Engineer: The site on prolactin-induced protein from Erinaceus europaeus mixes hydrophobic and aromatic side chains with charged groups and backbone, mostly on strands and loops. How does a nanobody cover the greasy parts while satisfying the polar ones?

The target sequence is: MDMEIQRELENQDEITLKGSLKTELKECMVAKVFLVSSYPMSGPFYYTYTTCLCEDSPKTFYWEFPVVRQVDIALVAKIISEENICTDAISVIPNKGNFTYIRRKLSPQ

The starting nanobody is: QVQLQESGGGLVQPGGSLRLSCAASGTAISDNAIGWYRQAPGKERELVASIWWDDSTGYAESVEGRFTISRDNVKNTLYLQMNSLKPEDTAMYYCRDMVNGSWGQGTQVTVSS

This is the structural model for those sequences.
Amino acid sequence: MDMEIQRELENQDEITLKGSLKTELKECMVAKVFLVSSYPMSGPFYYTYTTCLCEDSPKTFYWEFPVVRQVDIALVAKIISEENICTDAISVIPNKGNFTYIRRKLSPQ
Amino acid sequence: QVQLQESGGGLVQPGGSLRLSCAASGTAISDNAIGWYRQAPGKERELVASIWWDDSTGYAESVEGRFTISRDNVKNTLYLQMNSLKPEDTAMYYCRDMVNGSWGQGTQVTVSS
Repeated sequence: MDMEIQRELENQDEITLKGSLKTELKECMVAKVFLVSSYPMSGPFYYTYTTCLCEDSPKTFYWEFPVVRQVDIALVAKIISEENICTDAISVIPNKGNFTYIRRKLSPQ
Repeated sequence: QVQLQESGGGLVQPGGSLRLSCAASGTAISDNAIGWYRQAPGKERELVASIWWDDSTGYAESVEGRFTISRDNVKNTLYLQMNSLKPEDTAMYYCRDMVNGSWGQGTQVTVSS
């Protein structure tokens, strides 16, 4: 899991967050990917992705949202049980590490 | 349905201690990032302490060294130990599930001589 933060030149409050997720398991998994923050954020921050994550098929996710104060955030991937997401492969839920996250501190400017 | 119920608030003298509890149902607190927030009269709610999935914690500067967040995954309960209380700690204290945004009902803490 990796996170990349980009700032807009024309709007210093606006941040583009790029999340990257891959698995090294031979099995597919259904992942719910979302953001969490220490302070309530605007609506675009809360968009949630659901995707099928398989070996050699990394996924990329994007959020665009304003940051108007210092805040701690996390990019979270949680493995879930949901039908009709991994239609081409068998999906599993691991016993350990059914979620992972990466934290960052964001500031205005 | 996630439900959070705070308890343990009350009236205490400056320098005193209180322990707040937040009983959770409908979710396992081990599956969440969860925190204590407070709202003083005329102020916005602010994060006081948080505990994350790896048991890492965070504190507001105003309470660091005096407050300790912890959880009991068996009882599914979040705690806030508040020591060396000051009048400025007077507020309604809420627990919040940061993942889904649920709030508890709050428990009043009043620090007054």

Analyst: At the start, CDR2 makes the contacts. Binder W52 lies against target V36, A74 and R103, binder W53 against target F99 and Y101, and binder S56 reaches target R103. Numbering is sequential along each chain, with no antibody scheme. All structures and binding effects here are computed, and none is measured.

Engineer: Every mutation is in the binder, made on the best design so far. The first round is S56→W, where serine hydrogen-bonds to target R103.

Analyst: It is favored by the calculation and carried forward. W56 trades the hydrogen bond for packing against R103, plausibly because an indole suits arginine's flat, charged end. Binder W53 also gains target V36, binder R96 gains target P40, and the backbone of binder L47 now hydrogen-bonds to target Y39.

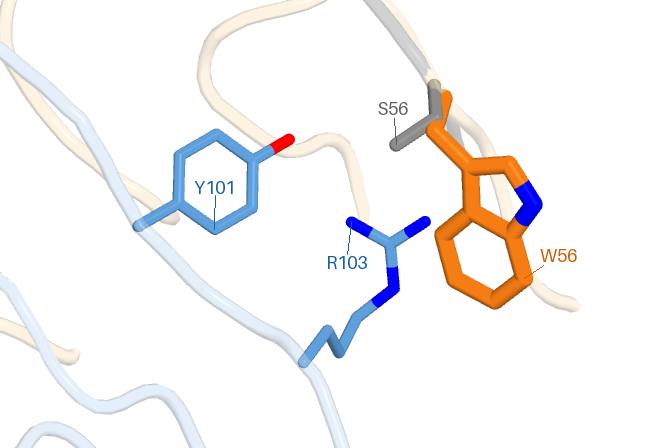
S56→W near target Y101 and R103, with the old side chain gray, the new one orange and target residues blue. Throughout, dashed lines are the polar contacts of just the one model drawn; a bond that most other predictions lack is treated as absent in the text.

Engineer: What about D54→M? This CDR2 aspartate hydrogen-bonds to and lies against target Y101, and forms a salt bridge with target R103.

Analyst: That is predicted to be very damaging. The variant has no reliable placement, so its contacts cannot be read. Methionine lacks the carboxylate's charge and hydrogen-bonding strength, which may explain it.

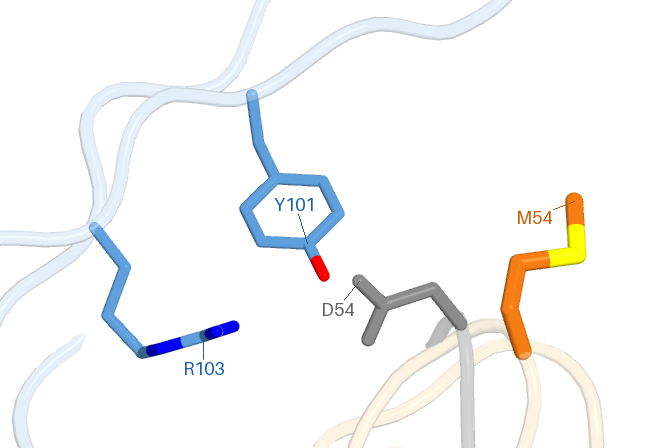
D54→M, laid onto the earlier design's pose, near target Y101 and R103.

Engineer: Take D54→F with R96→L. D54 engages target Y101 and R103, while R96, in CDR3, rests on target P40.

Analyst: The pair comes out far behind in the prediction. F54 meets target F99 instead, and L96 only grazes target S38. Binder L47 loses target Y39, and binder W53 loses target A74. Hydrophobic groups seem poor substitutes for these charges, though the blame cannot be divided.

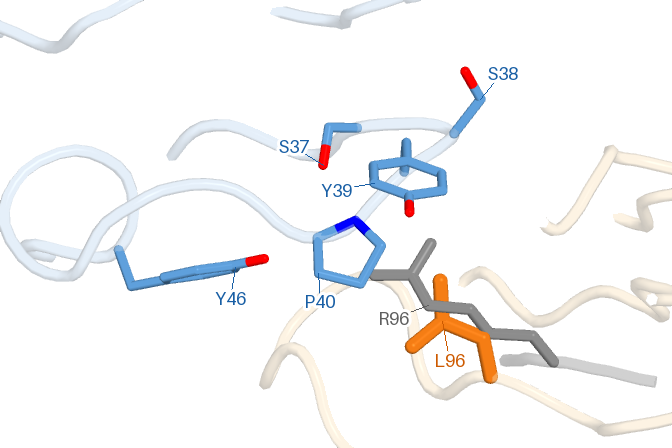
R96→L near target S37, S38, Y39, P40 and Y46.

Engineer: And R96→N alone, replacing the arginine on target P40?

Analyst: It is inferior by the score. N96 makes no lasting contact with the target, probably because it is too short to reach that loop.

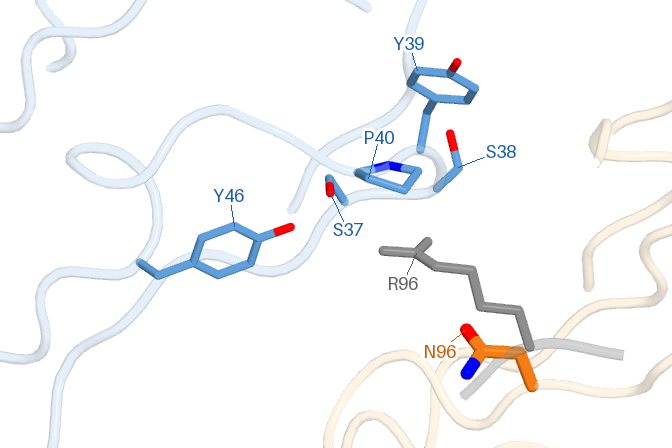
R96→N beside target S37 through P40 and Y46.

Engineer: Next come N32→L and M98→W. N32, in CDR1, has no consistent target contact, and M98, in CDR3, touches target S38.

Analyst: This variant is predicted to bind more tightly, and both mutations are kept. W98 spreads over target V36, S37 and S38, binder W52 gains target Y101, and L32 stays off the target. The broader ring is a plausible cause, but neither mutation is tested alone.

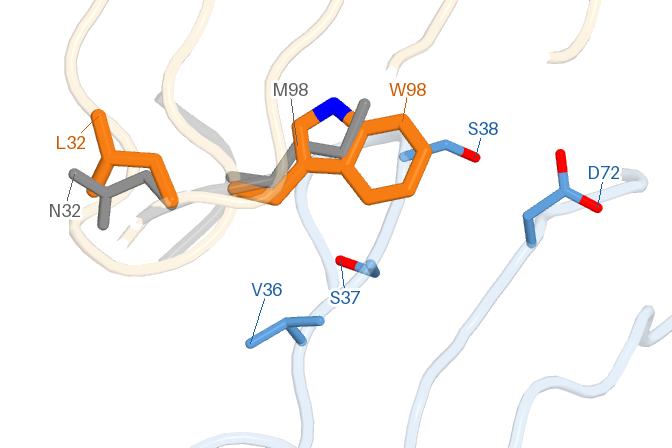
M98→W and N32→L, with target V36, S37, S38 and D72.

Engineer: In this design, R96 hydrogen-bonds to the backbone of target S37 and lies against target Y39 and P40. How does R96→Y fare?

Analyst: The calculation strongly disfavors it. Y96 holds no stable contact, the binder shifts, and its framework residues Y37 and L47 both lose target Y39. A rigid ring apparently cannot follow arginine's path to the backbone.

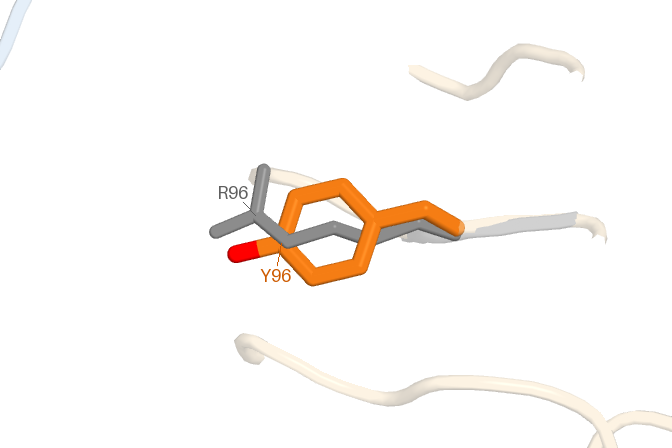
R96→Y, with the old binder laid onto the new pose and no target residue near enough to draw.

Engineer: Consider W53→Y with W56→F. W53 covers target V36, A74, V76, F99 and Y101, and W56 lies on target R103.

Analyst: Together they are far inferior by the score. Y53 keeps F99 and Y101 and hydrogen-bonds to the F99 backbone, but gives up V36, A74 and V76. F56 still touches R103. Poorer coverage of the hydrophobic patch may be the cost, although the smaller ring at 56 could contribute.

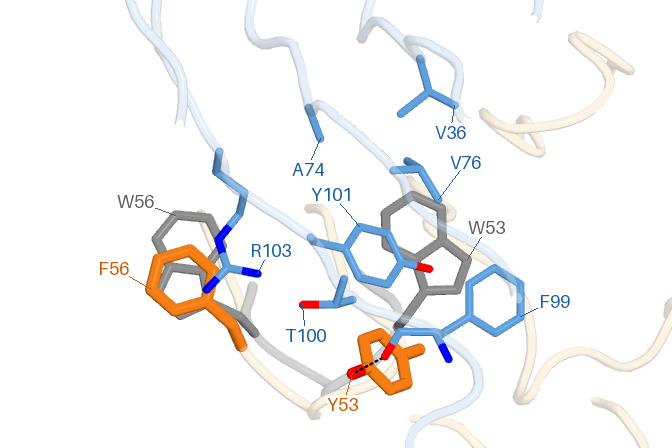
W53→Y and W56→F among target V36, A74, V76, F99, Y101 and R103.

Engineer: Now R96→Y with W98→Y. The arginine engages target S37, Y39 and P40, and the tryptophan spans target V36 to S38.

Analyst: This is predicted to bind much more weakly. Y96 touches target S38 and Y39 without the S37 hydrogen bond, Y98 retains S37 and S38 but not V36, and binder Y37 and L47 lose target Y39. Since R96→Y alone is also very costly, this says little about Y98.

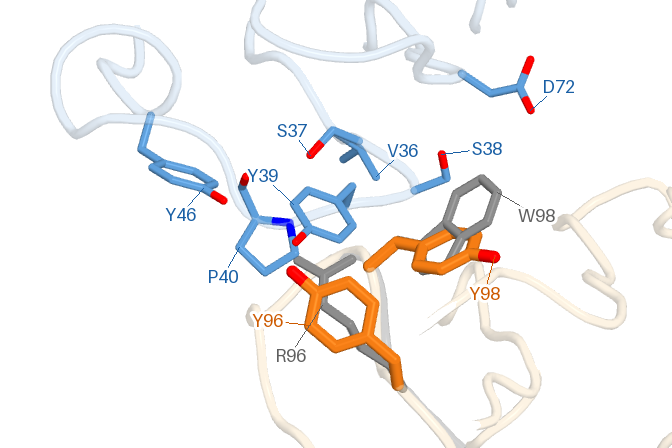
R96→Y and W98→Y near target V36 through P40, Y46 and D72.

Engineer: What does D54→G do, removing the side chain that meets target Y101 and R103?

Analyst: It comes out behind in the prediction. G54 has no persistent contact, binder W52 loses target Y101, and binder W98 loses target V36. The backbone of binder W53 gains a hydrogen bond to Y101, which may partly offset the missing carboxylate.

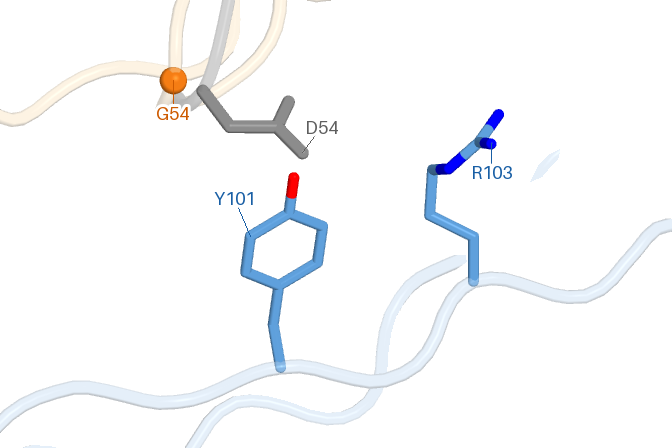
D54→G beside target Y101 and R103.

Engineer: Then W52→F with W53→D. W52 touches target D72, I73, A74, Y101 and R103, while W53 covers the patch around target V76 and F99.

Analyst: The calculation heavily disfavors them and finds no dependable binding position. Shrinking one ring and putting a charge against a greasy surface could both hurt, and their effects are not separated.

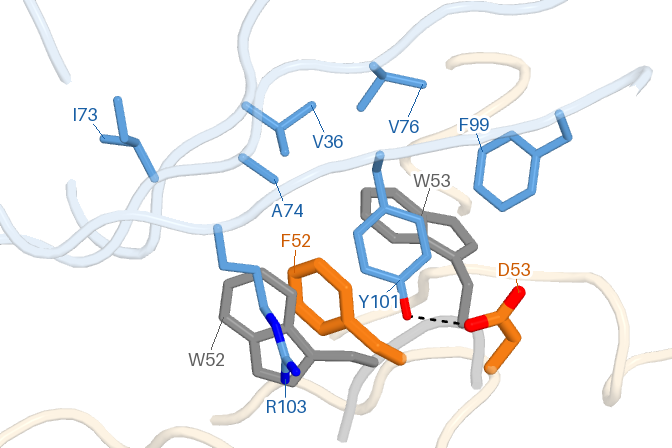
W52→F and W53→D with target V36, I73, A74, V76, F99, Y101 and R103.

Engineer: How about R96→V, in place of the arginine reaching target S37, Y39 and P40?

Analyst: It is predicted to be severely damaging. V96 makes no sustained contact and the binder moves. Binder Y37 comes off target Y39, binder L47 loses its hydrogen bond there, and binder W52 leaves target Y101. Valine presumably lacks both the reach and the side-chain donor.

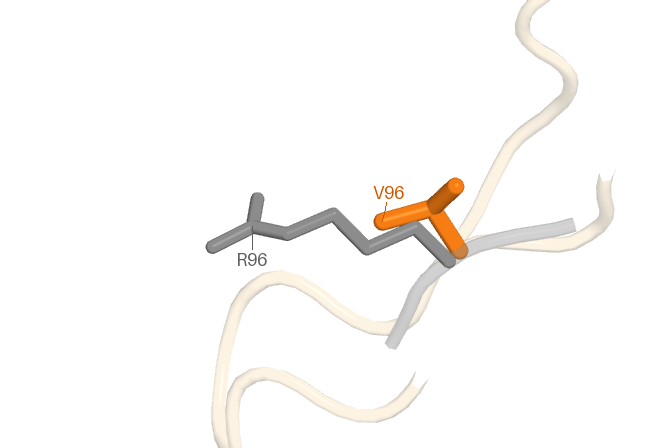
R96→V, with the old binder laid onto the new pose and no target residue close enough to show.

Engineer: R96→K replaces that same arginine, on target S37, Y39 and P40, with another long cation. What happens?

Analyst: Lysine comes out far behind in the prediction. It merely brushes those residues, without the S37 hydrogen bond, and binder Y37 and L47 lose target Y39. Charge alone seems insufficient, which points to the shape and hydrogen bonding of arginine's guanidinium group.

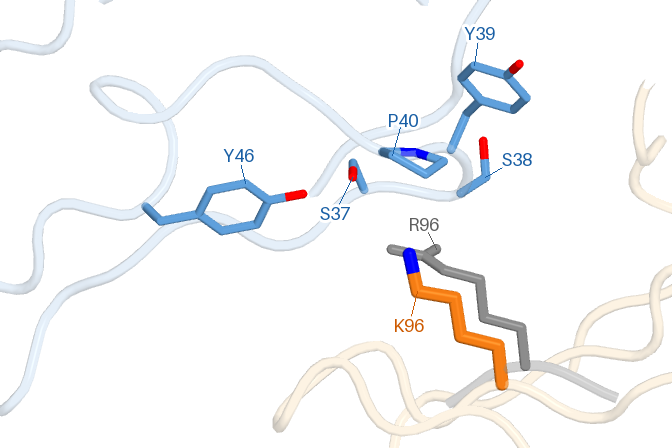
R96→K near target S37, S38, Y39, P40 and Y46.

Engineer: And D54→T? The aspartate has its hydrogen bond and packing with target Y101, plus the salt bridge to target R103.

Analyst: Threonine is markedly inferior by the score. It preserves both interactions with Y101 but has no salt bridge, suggesting that the negative charge matters. The contacts do not clearly explain why glycine, also uncharged, costs less.

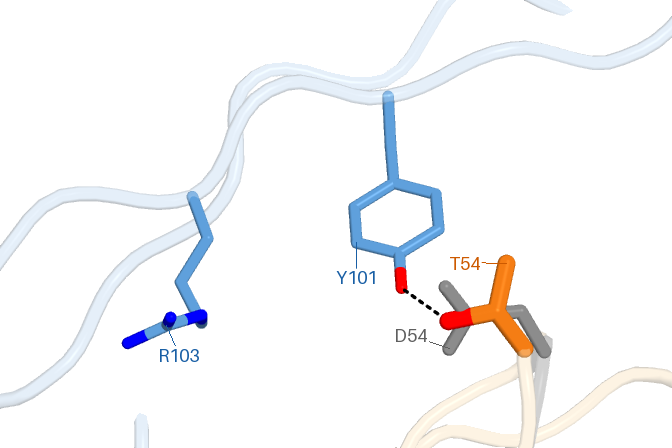
D54→T beside target Y101 and R103.

Engineer: Take R96→N with W98→Y, replacing the arginine on target S37, Y39 and P40 and the tryptophan on target V36 to S38.

Analyst: Predicted binding is much weaker. N96 has no regular contact, Y98 misses V36, binder L47 loses target Y39, and binder W52 loses target Y101. The drop exceeds that for R96→N alone, but the parent design differs, so Y98 cannot be singled out.

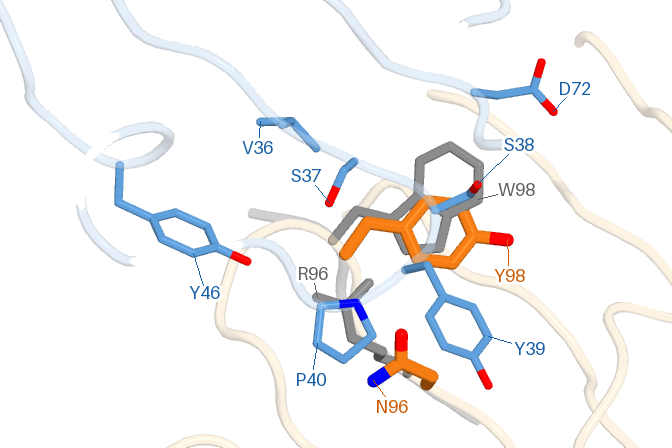
W98→Y and R96→N with target V36 through P40, Y46 and D72.

Engineer: What of G101→Q? This CDR3 glycine has no stable contact with the target.

Analyst: It is predicted to be advantageous and is carried forward. Binder Q101 lies against target Y46, in a helix. The added side chain probably extends the interface onto a ring that glycine cannot reach.

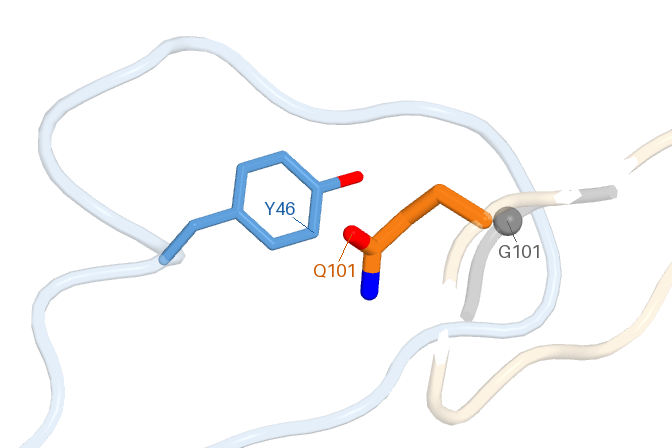
G101→Q next to target Y46.

Engineer: And I34→L, at a CDR1 position without consistent target contact?

Analyst: It is predicted to be tolerated, with essentially no change, and is not kept. L34 also stays off the target, so a similar hydrophobic side chain likely alters little.

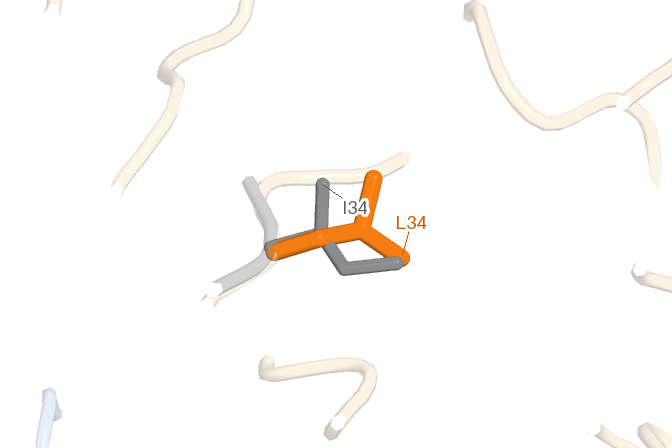
I34→L, with no target residue close enough to draw.

Engineer: Which design is best overall?

Analyst: The one carrying N32→L, S56→W, M98→W and G101→Q. It comes out far ahead of the start in the prediction, with a confidently modelled interface.

Its sequence is: QVQLQESGGGLVQPGGSLRLSCAASGTAISDLAIGWYRQAPGKERELVASIWWDDWTGYAESVEGRFTISRDNVKNTLYLQMNSLKPEDTAMYYCRDWVNQSWGQGTQVTVSS

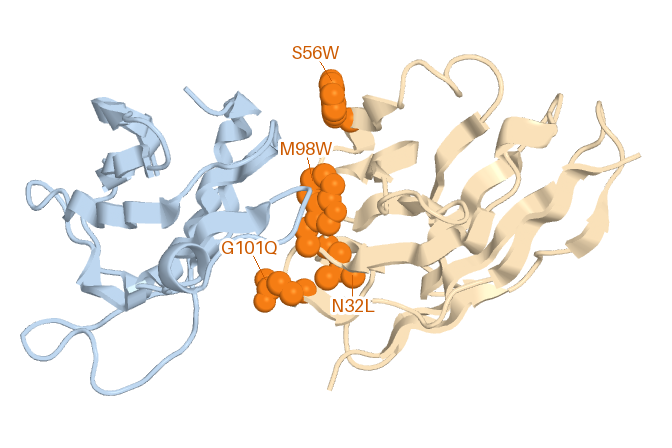
The whole final complex, with the target pale blue, the binder pale orange and side chains that differ from the start as orange spheres.

Engineer: So what does this target want from a binder?

Analyst: The predictions favor large aromatic surfaces alongside precisely placed charges. In CDR2, W52 lies on target D72, Y101 and R103, W53 covers target V36, A74, V76, F99 and Y101, and W56 rests on target R103. Binder D54 supplies a carboxylate for target Y101 and R103.

In CDR3, they favor R96 reaching the backbone of target S37 and resting on P40, a broad ring at 98 over target V36 to S38, and glutamine at 101 against target Y46. Binder Y37 and L47 hold target Y39, a grip that often loosens when R96 is replaced.

They disfavor removing the charge at 54 and every tested replacement for R96, even lysine. Swapping the interface tryptophans for smaller residues also looks unwise, though that evidence comes only from paired mutations.